Engineer: A lysine sits on a loop of our target, an EthD domain-containing protein, offering a positive charge amid prolines, leucines and aromatic rings. The binder is a nanobody, numbered sequentially along its chain.

The target sequence is: MSIKTILGYDIVPGVSEEEYEAWLFDVHAPDLLANPHLDKIVFNKVLRPVTQASGGTADVPEGLTFYRIAEMYYADEEAYQRYLAWFDENPLPKDRGPGGRTAFRFYLVTESTTVTR

The starting nanobody is: QVQLQESGGGLVQAGGSLRLSCTTSGFPLDDYAMSWFRQAPGEEREFVGAIDGPGITRDYADSVEGRFTISRDNAKNTFYLQMNSLKTEDTAVYYCARGKDLLTISPREEEYDVWGQGTQVTVSS

Modelled complex:
């Protein structure tokens, strides 16, 4: 059964979008993808929340405003555990990591069920 | 109730190895940065190392880098410090500590809001 982690986040105040995006795509994503147990990452820039059936965004609750939602894909629970274990032997130093840059709003480990046409 | 409890301390000869455990309760272990600190008699508490909540980044004090390794088992709510090539200057009470958020790892003890009682490590020559 496939595992996906889903992470909602903002940029820490004081870090510009330009700085964050350069770090995210030039440093952090490549560092994560060096882990052979991570299949892929999808970064979803939130365009707008939809809070009504008509698609309107009036009076959007603060909890629904994110800079991005990231999705990280693992083949199954075993792959996810190997992904974690791989960083035990191949840790990133803190100055390359998300501390001081990323403010997670949520971080969820989920089991995925896919329905296709 | 949030709690941290260290174990695994003891007497070991220089050059030896020891693994400390920090058993946690009242919170998911992988939701917070976690750290080890130590305090030798008559000295201030000193940073040993830390891991962020996702388990991706680590930091170690220069004095232990290459000899000590942080790991954890989230299913067992247990945070570990593997100490190899121990030296007499590693003699101290070792504390585990929980960070205030998921990502911030820091050598500053004020960045940690929950502390264990400590476990004594004594390295004899």
């Amino acid at each position: 059964m496939s595992i996906k982690t889903i992470l909602g986040y903002d940029i820490v105040p004081g870090v510009s979008e330009e700085e964050y995006e350069a770090w995210l795509f030039d440093v952090h994503a490549p560092d994560l993808l060096a882990n052979p147990h991570l299949d892929k990452i999808v970064f979803n820039k939130v365009l707008r929340p939809v809070t009504q059936a008509s698609g309107g965004t009036a009076d959007v609750p603060e909890g629904l405003t994110f800079y991005r939602i990231a999705e990280m894909y693992y083949a199954d629970e075993e792959a996810y555990q190997r992904y974690l274990a791989w960083f035990d032997e191949n840790p990133l130093p803190k100055d390359r990591g998300p501390g001081g840059r990323t403010a997670f709003r949520f971080y969820l480990v989920t089991e995925s069920t896919t329905v296709t046409r | 109730q949030v709690q941290l409890q260290e174990s695994g301390g003891g007497l070991v000869q220089a050059g030896g190895s020891l693994r400390l455990s920090c058993t946690t309760s009242g919170f998911p272990l992988d939701d917070y940065a976690m750290s080890w600190f130590r305090q030798a008699p008559g000295e201030e508490r000193e940073f040993v190392g830390a891991i962020d909540g996702p388990g991706i980044t680590r930091d170690y004090a220069d004095s232990v880098e290459g000899r000590f390794t942080i790991s954890r088992d989230n299913a067992k709510n247990t945070f570990y410090l593997q100490m190899n090539s121990l030296k007499t200057e590693d003699t101290a009470v070792y504390y585990c500590a929980r960070g205030k958020d998921l990502l911030t790892i820091s050598p500053r003890e004020e960045e940690y809001d929950v502390w264990g009682q400590g476990t004594q490590v004594t390295v004899s020559s």

How do they meet?

Analyst: That lysine, Lys94, forms a salt bridge with the binder's Asp59 in CDR2, a loop that also lies against target Phe87, Asp88, Pro91 and Leu92. CDR3 reaches target Lys94, Pro98, Thr102, Phe104 and Tyr107. All structures and effects here are model predictions, untested by experiment.

Engineer: What does changing the binder's glycine 99 to alanine do?

Analyst: It is predicted to be advantageous, and Ala99 is carried forward. Neither residue at this CDR3 position keeps in touch with the target, so contacts do not explain the gain.

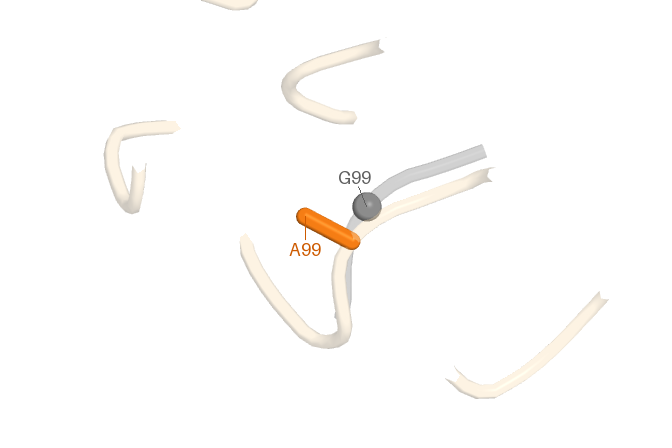
Glycine 99 to alanine, with the old side chain gray and the new orange; target residues, blue in close-ups, are too distant to appear. Each close-up shows one of several predicted models, with close polar atoms joined by dashes; the text goes by what most predictions agree on, which may be fewer bonds.

Engineer: And aspartate 59 to arginine on that design?

Analyst: This mutant is expected to be a much weaker binder. Asp59 rests against target Lys94, whereas with arginine the nanobody has no reliable placement. Repulsion between positive charges may contribute.

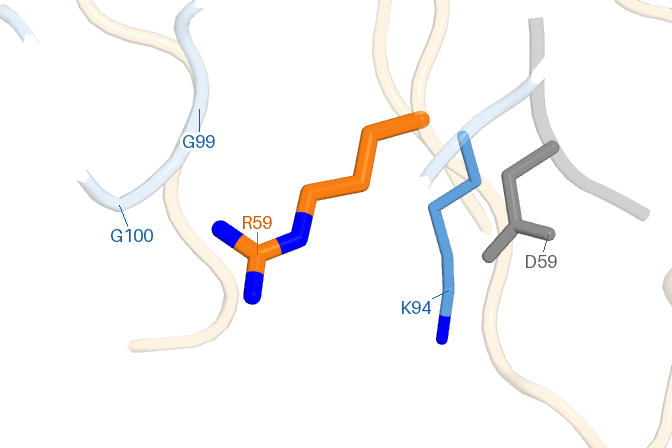
Aspartate 59 to arginine, with target Lys94, Gly99 and Gly100.

Engineer: What about aspartate 59 to glutamine with leucine 103 to tryptophan?

Analyst: The pair is far inferior by the score. Gln59 still meets target Lys94 but offers no negative charge. In CDR3, Trp103 keeps target Pro98 and Phe104 while trading Thr102 for Tyr107. Either lost charge or added bulk could be responsible.

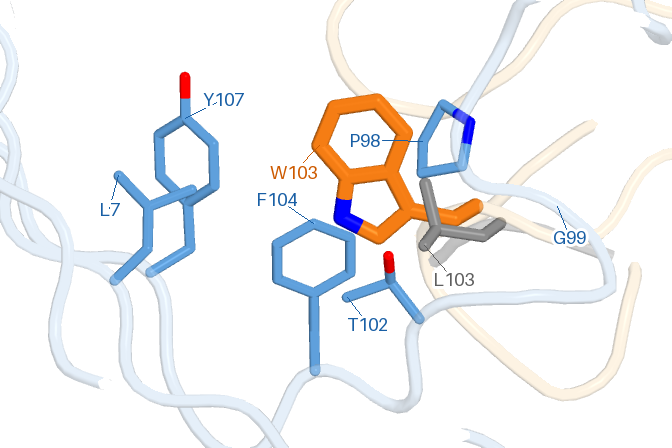
Leucine 103 to tryptophan, with target residues including Pro98, Thr102, Phe104 and Tyr107.

Engineer: How do aspartate 31 to threonine and proline 54 to alanine fare?

Analyst: Together they are predicted to be damaging. Position 31 in CDR1 has no lasting contact either way. Pro54 in CDR2 leans on target Tyr107, while the smaller alanine only grazes it and Leu84. Binder Asp30 gains a hydrogen bond to target Tyr80, but binder Ile105 loses target Lys94, so looser packing may outweigh the new bond.

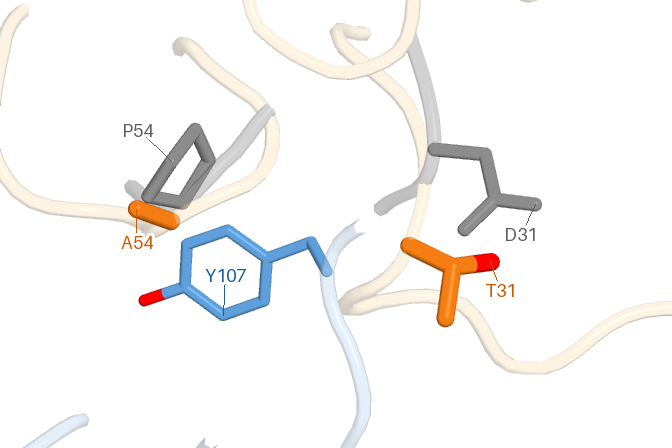
Proline 54 to alanine and aspartate 31 to threonine, with target Tyr107.

Engineer: And aspartate 59 to glycine with leucine 102 to threonine?

Analyst: A much weaker binder is expected. Without a side chain, Gly59 hardly reaches target Lys94. In CDR3, Leu102 covers target Phe104 and Tyr107, but the shorter, more polar threonine keeps only Phe104. Both losses plausibly matter.

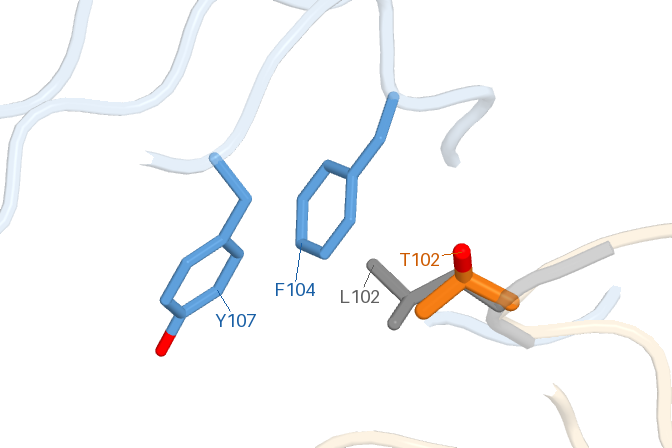
Leucine 102 to threonine, with target Phe104 and Tyr107.

Engineer: What happens with isoleucine 56 to methionine?

Analyst: It is inferior by the score to the best design so far. Ile56 in CDR2 nestles against target Leu32, Phe87 and Leu92. Methionine keeps Phe87 and the backbone hydrogen bond to Leu92, but its packing shifts from the two leucines to target His28 and Pro98. A long, flexible chain seems to fit this hydrophobic patch less well.

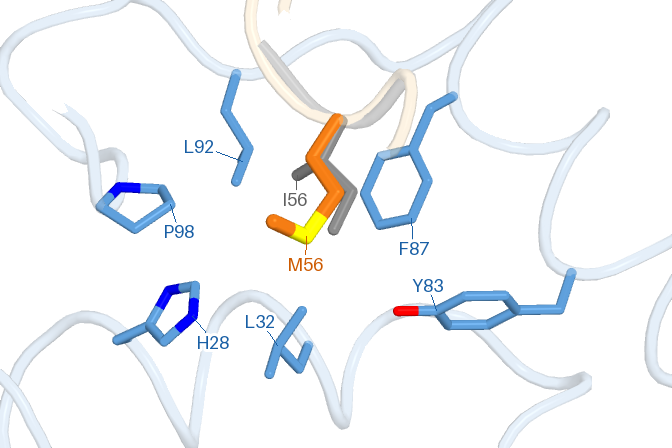
Isoleucine 56 to methionine, with target residues including His28, Leu32, Phe87, Leu92 and Pro98.

Engineer: What about glycine 55 to phenylalanine with aspartate 59 to glutamate?

Analyst: This is predicted to be severely damaging. Gly55 in CDR2 skims target Phe87 and Asp59 meets target Lys94, but the mutant yields no dependable complex. Glutamate keeps the charge, so its extra length or the new ring may be at fault.

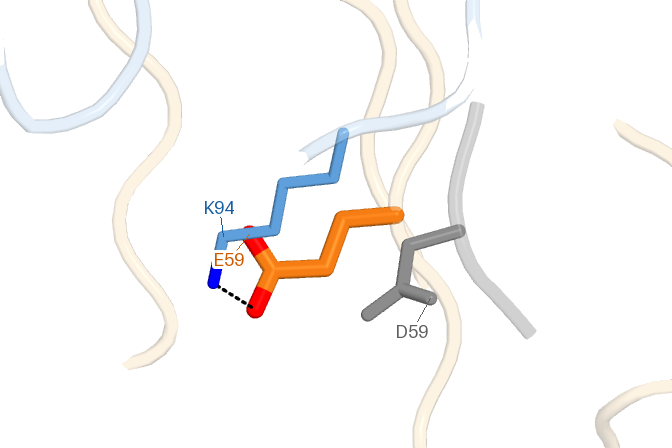
Aspartate 59 to glutamate, with target Lys94.

Engineer: And aspartate 59 to tyrosine with isoleucine 105 to tyrosine?

Analyst: By the score, it is far inferior. Both original residues touch target Lys94, with Ile105 in CDR3 adding a backbone hydrogen bond. The mutant's position is uncertain; two large rings might crowd the lysine while depriving it of its acidic partner.

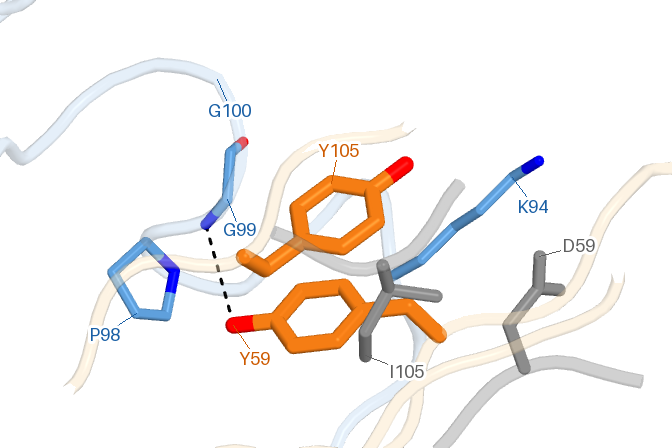
Aspartate 59 to tyrosine and isoleucine 105 to tyrosine, with target Lys94, Pro98, Gly99 and Gly100.

Engineer: How about leucine 29 to isoleucine with isoleucine 105 to leucine?

Analyst: This mutant is expected to be a stronger binder and becomes the best design so far. Position 29 in CDR1 has no stable target contact before or after. Leu105 preserves both the packing and the backbone hydrogen bond with target Lys94. The contacts reveal neither the reason nor which mutation helps.

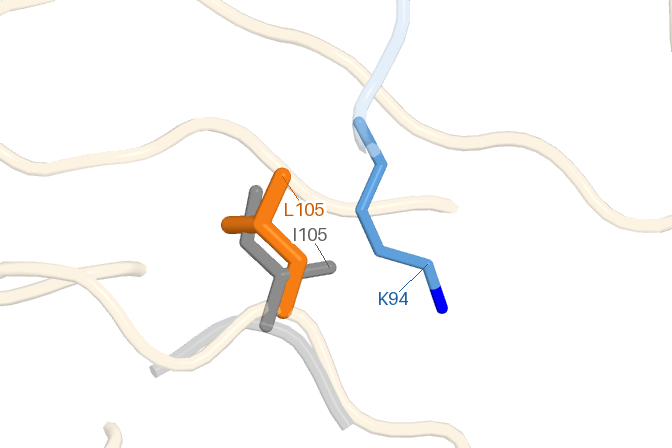
Isoleucine 105 to leucine, with target Lys94.

Engineer: What do threonine 57 to glycine and arginine 58 to tyrosine do?

Analyst: They are predicted to be highly damaging. In CDR2, Thr57 lies against target Leu92. Arg58 forms a salt bridge with target Asp88, rests on Pro91, and makes backbone hydrogen bonds with Leu92 and Lys94. The mutant cannot be placed with confidence. Tyrosine cannot supply the salt bridge, and glycine may loosen the paired backbone.

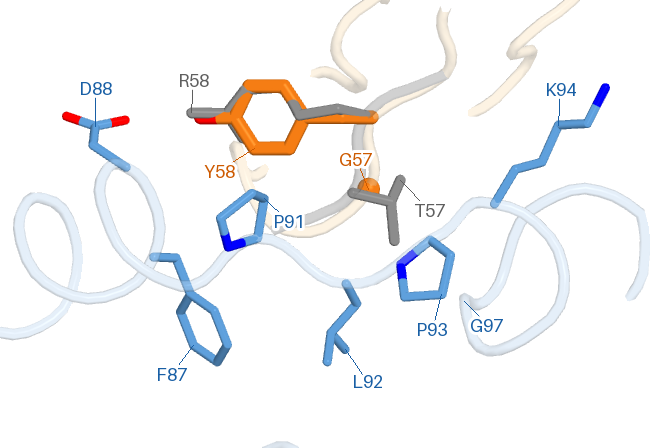
Arginine 58 to tyrosine and threonine 57 to glycine, overlaid on the earlier design's pose, with target residues including Asp88, Pro91, Leu92 and Lys94.

Engineer: And proline 54 to leucine with lysine 100 to arginine?

Analyst: The pair is predicted to be tolerated, with no clear change, and is not carried forward. Leu54 keeps target Tyr107 and adds Phe104, while position 100 in CDR3 has no persistent contact either way. An extra contact need not improve a design.

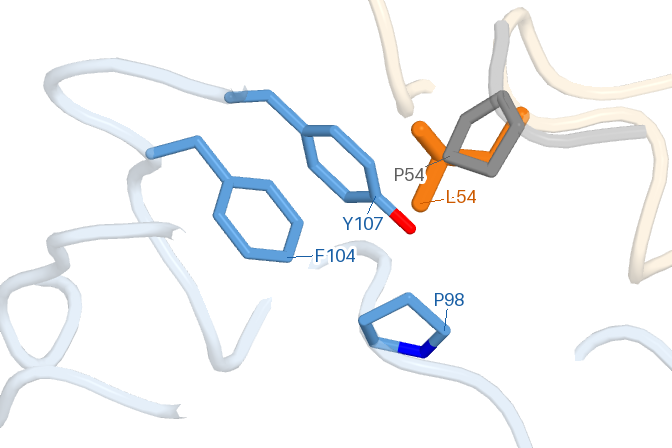
Proline 54 to leucine, with target Pro98, Phe104 and Tyr107.

Engineer: What about glycine 55 to isoleucine with aspartate 59 to arginine?

Analyst: It is expected to be a far weaker binder. The light touch on target Phe87 and the salt bridge to Lys94 give way to an unresolved arrangement. Arg59 is already very damaging alone, so this says little about Ile55.

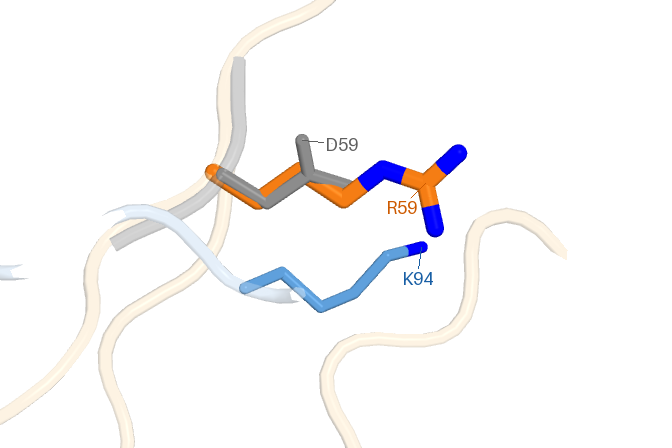
Aspartate 59 to arginine, overlaid on the earlier design's pose, with target Lys94.

Engineer: How do threonine 57 to isoleucine and leucine 102 to tyrosine fare?

Analyst: That mutant is far inferior by the score. Thr57 sits against target Leu92 and Leu102 against target Phe104, but no trustworthy placement emerges for their replacements. Either larger side chain might fit poorly.

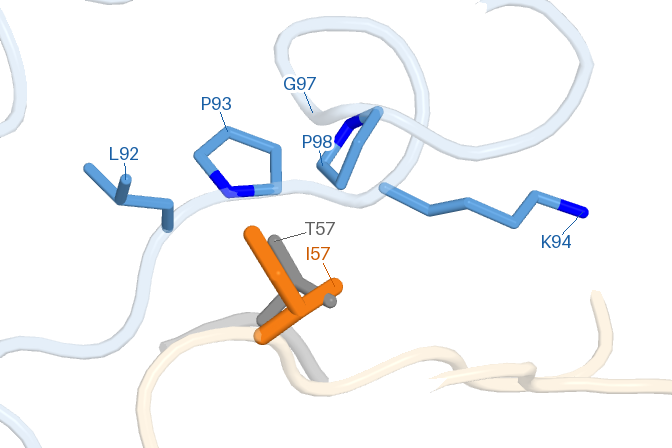
Threonine 57 to isoleucine, with target Leu92, Pro93, Lys94, Gly97 and Pro98.

Engineer: And isoleucine 56 to proline with leucine 103 to isoleucine?

Analyst: This one is superior by the score, and both mutations are kept. Pro56 retains target Leu32, Phe87 and Leu92, along with the backbone hydrogen bond, and its ring may steady the loop. Ile103 adds target Gly99 to Pro98, Thr102 and Phe104, and the binder's framework Ser71 now meets target Asp88. This comparison cannot divide the credit.

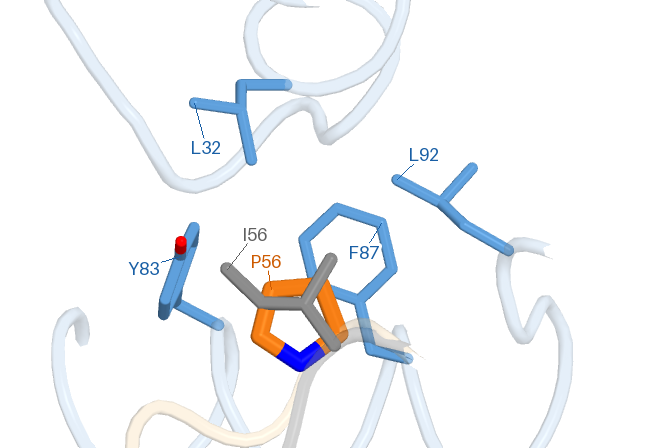
Isoleucine 56 to proline, with target Leu32, Tyr83, Phe87 and Leu92.

Engineer: What does arginine 58 to threonine do?

Analyst: On its own it is predicted to be severely damaging. Arginine engages target Asp88, Pro91, Leu92 and Lys94, whereas threonine leaves no convincing complex. Backbone bonds alone seem insufficient, and arginine's reach and charge probably hold this stretch in place.

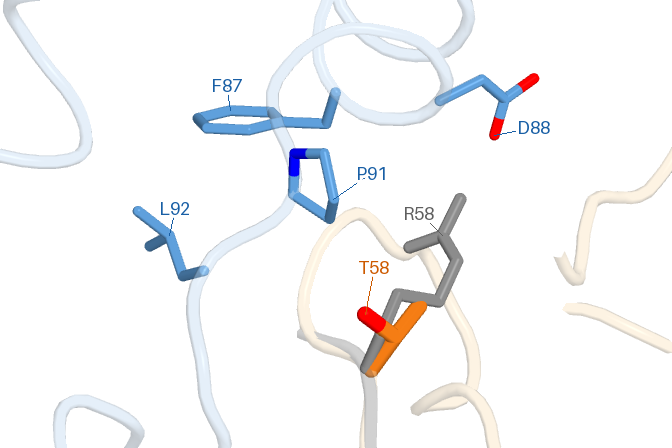
Arginine 58 to threonine, overlaid on the earlier design's pose, with target Phe87, Asp88, Pro91 and Leu92.

Engineer: How about threonine 57 to arginine with leucine 102 to isoleucine?

Analyst: The expectation is a much weaker binder. The original residues cover target Leu92, Phe104 and Tyr107, while the mutant's contacts cannot be read reliably. Size at 57 or branching at 102 may matter, but neither position is changed alone.

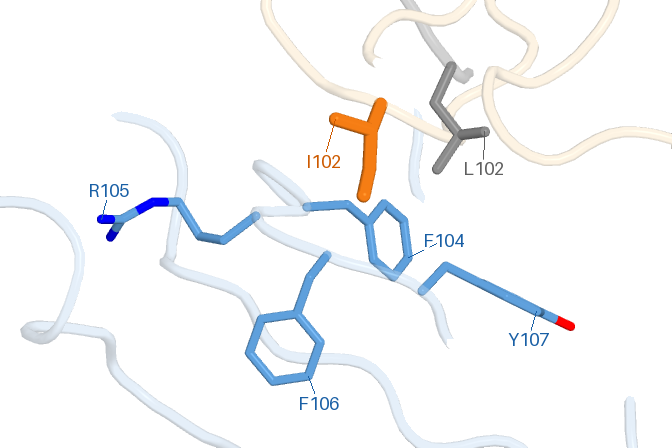
Leucine 102 to isoleucine, with target Phe104, Arg105, Phe106 and Tyr107.

Engineer: And alanine 99 to glycine with isoleucine 103 to leucine?

Analyst: These reversions are predicted to be tolerated, leaving things about level, so the best design so far stands. Binder position 99 still lacks a steady contact, Leu103 gives up target Gly99, and binder Leu102 loses target Tyr107. This suggests that Pro56 accounts for its shared gain with Ile103, and that Ala99 is not essential here.

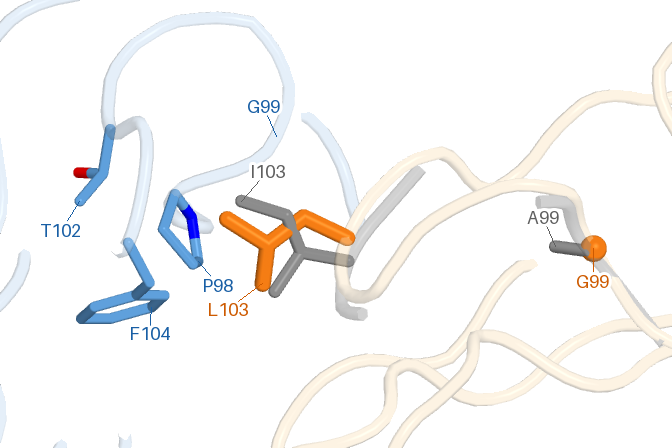
Isoleucine 103 to leucine and alanine 99 to glycine, with target Pro98, Gly99, Thr102 and Phe104.

Engineer: Which design is best overall?

Analyst: The one carrying Ile29, Pro56, Ala99, Ile103 and Leu105. It is far superior to the start by the score, with a confidently predicted interface.

Its sequence is: QVQLQESGGGLVQAGGSLRLSCTTSGFPIDDYAMSWFRQAPGEEREFVGAIDGPGPTRDYADSVEGRFTISRDNAKNTFYLQMNSLKTEDTAVYYCARAKDLITLSPREEEYDVWGQGTQVTVSS

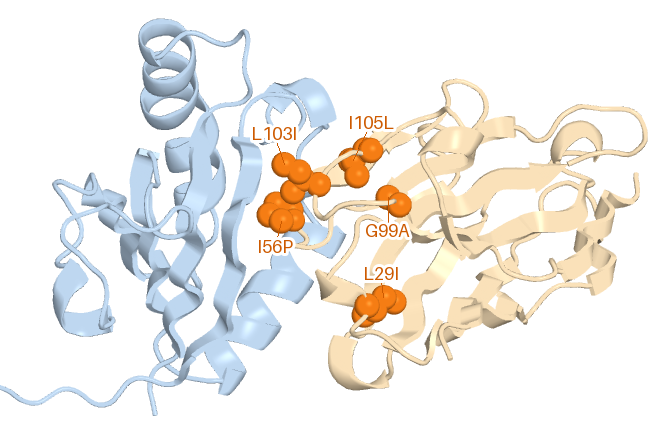
The final complex, with the target pale blue, the binder pale orange and side chains that differ from the start as orange spheres.

Engineer: What does this target want from a binder?

Analyst: The predictions favor a CDR2 backbone paired with target Leu92 and Lys94, supported by two salt bridges: binder Arg58 to target Asp88, and binder Asp59 to target Lys94. They favor a compact nonpolar residue at 56, probably best as proline, against target Leu32, Phe87 and Leu92. In CDR3 they prefer aliphatic side chains: leucine at 102 on target Phe104 and Tyr107, isoleucine or leucine at 103 by target Pro98, and leucine at 105 along the lysine.

They argue against replacing Arg58 or Asp59, or putting methionine at 56. On the less certain evidence of paired mutations, they also favor keeping Gly55 and Thr57, and avoiding alanine at 54 and aromatic rings at 102, 103 and 105.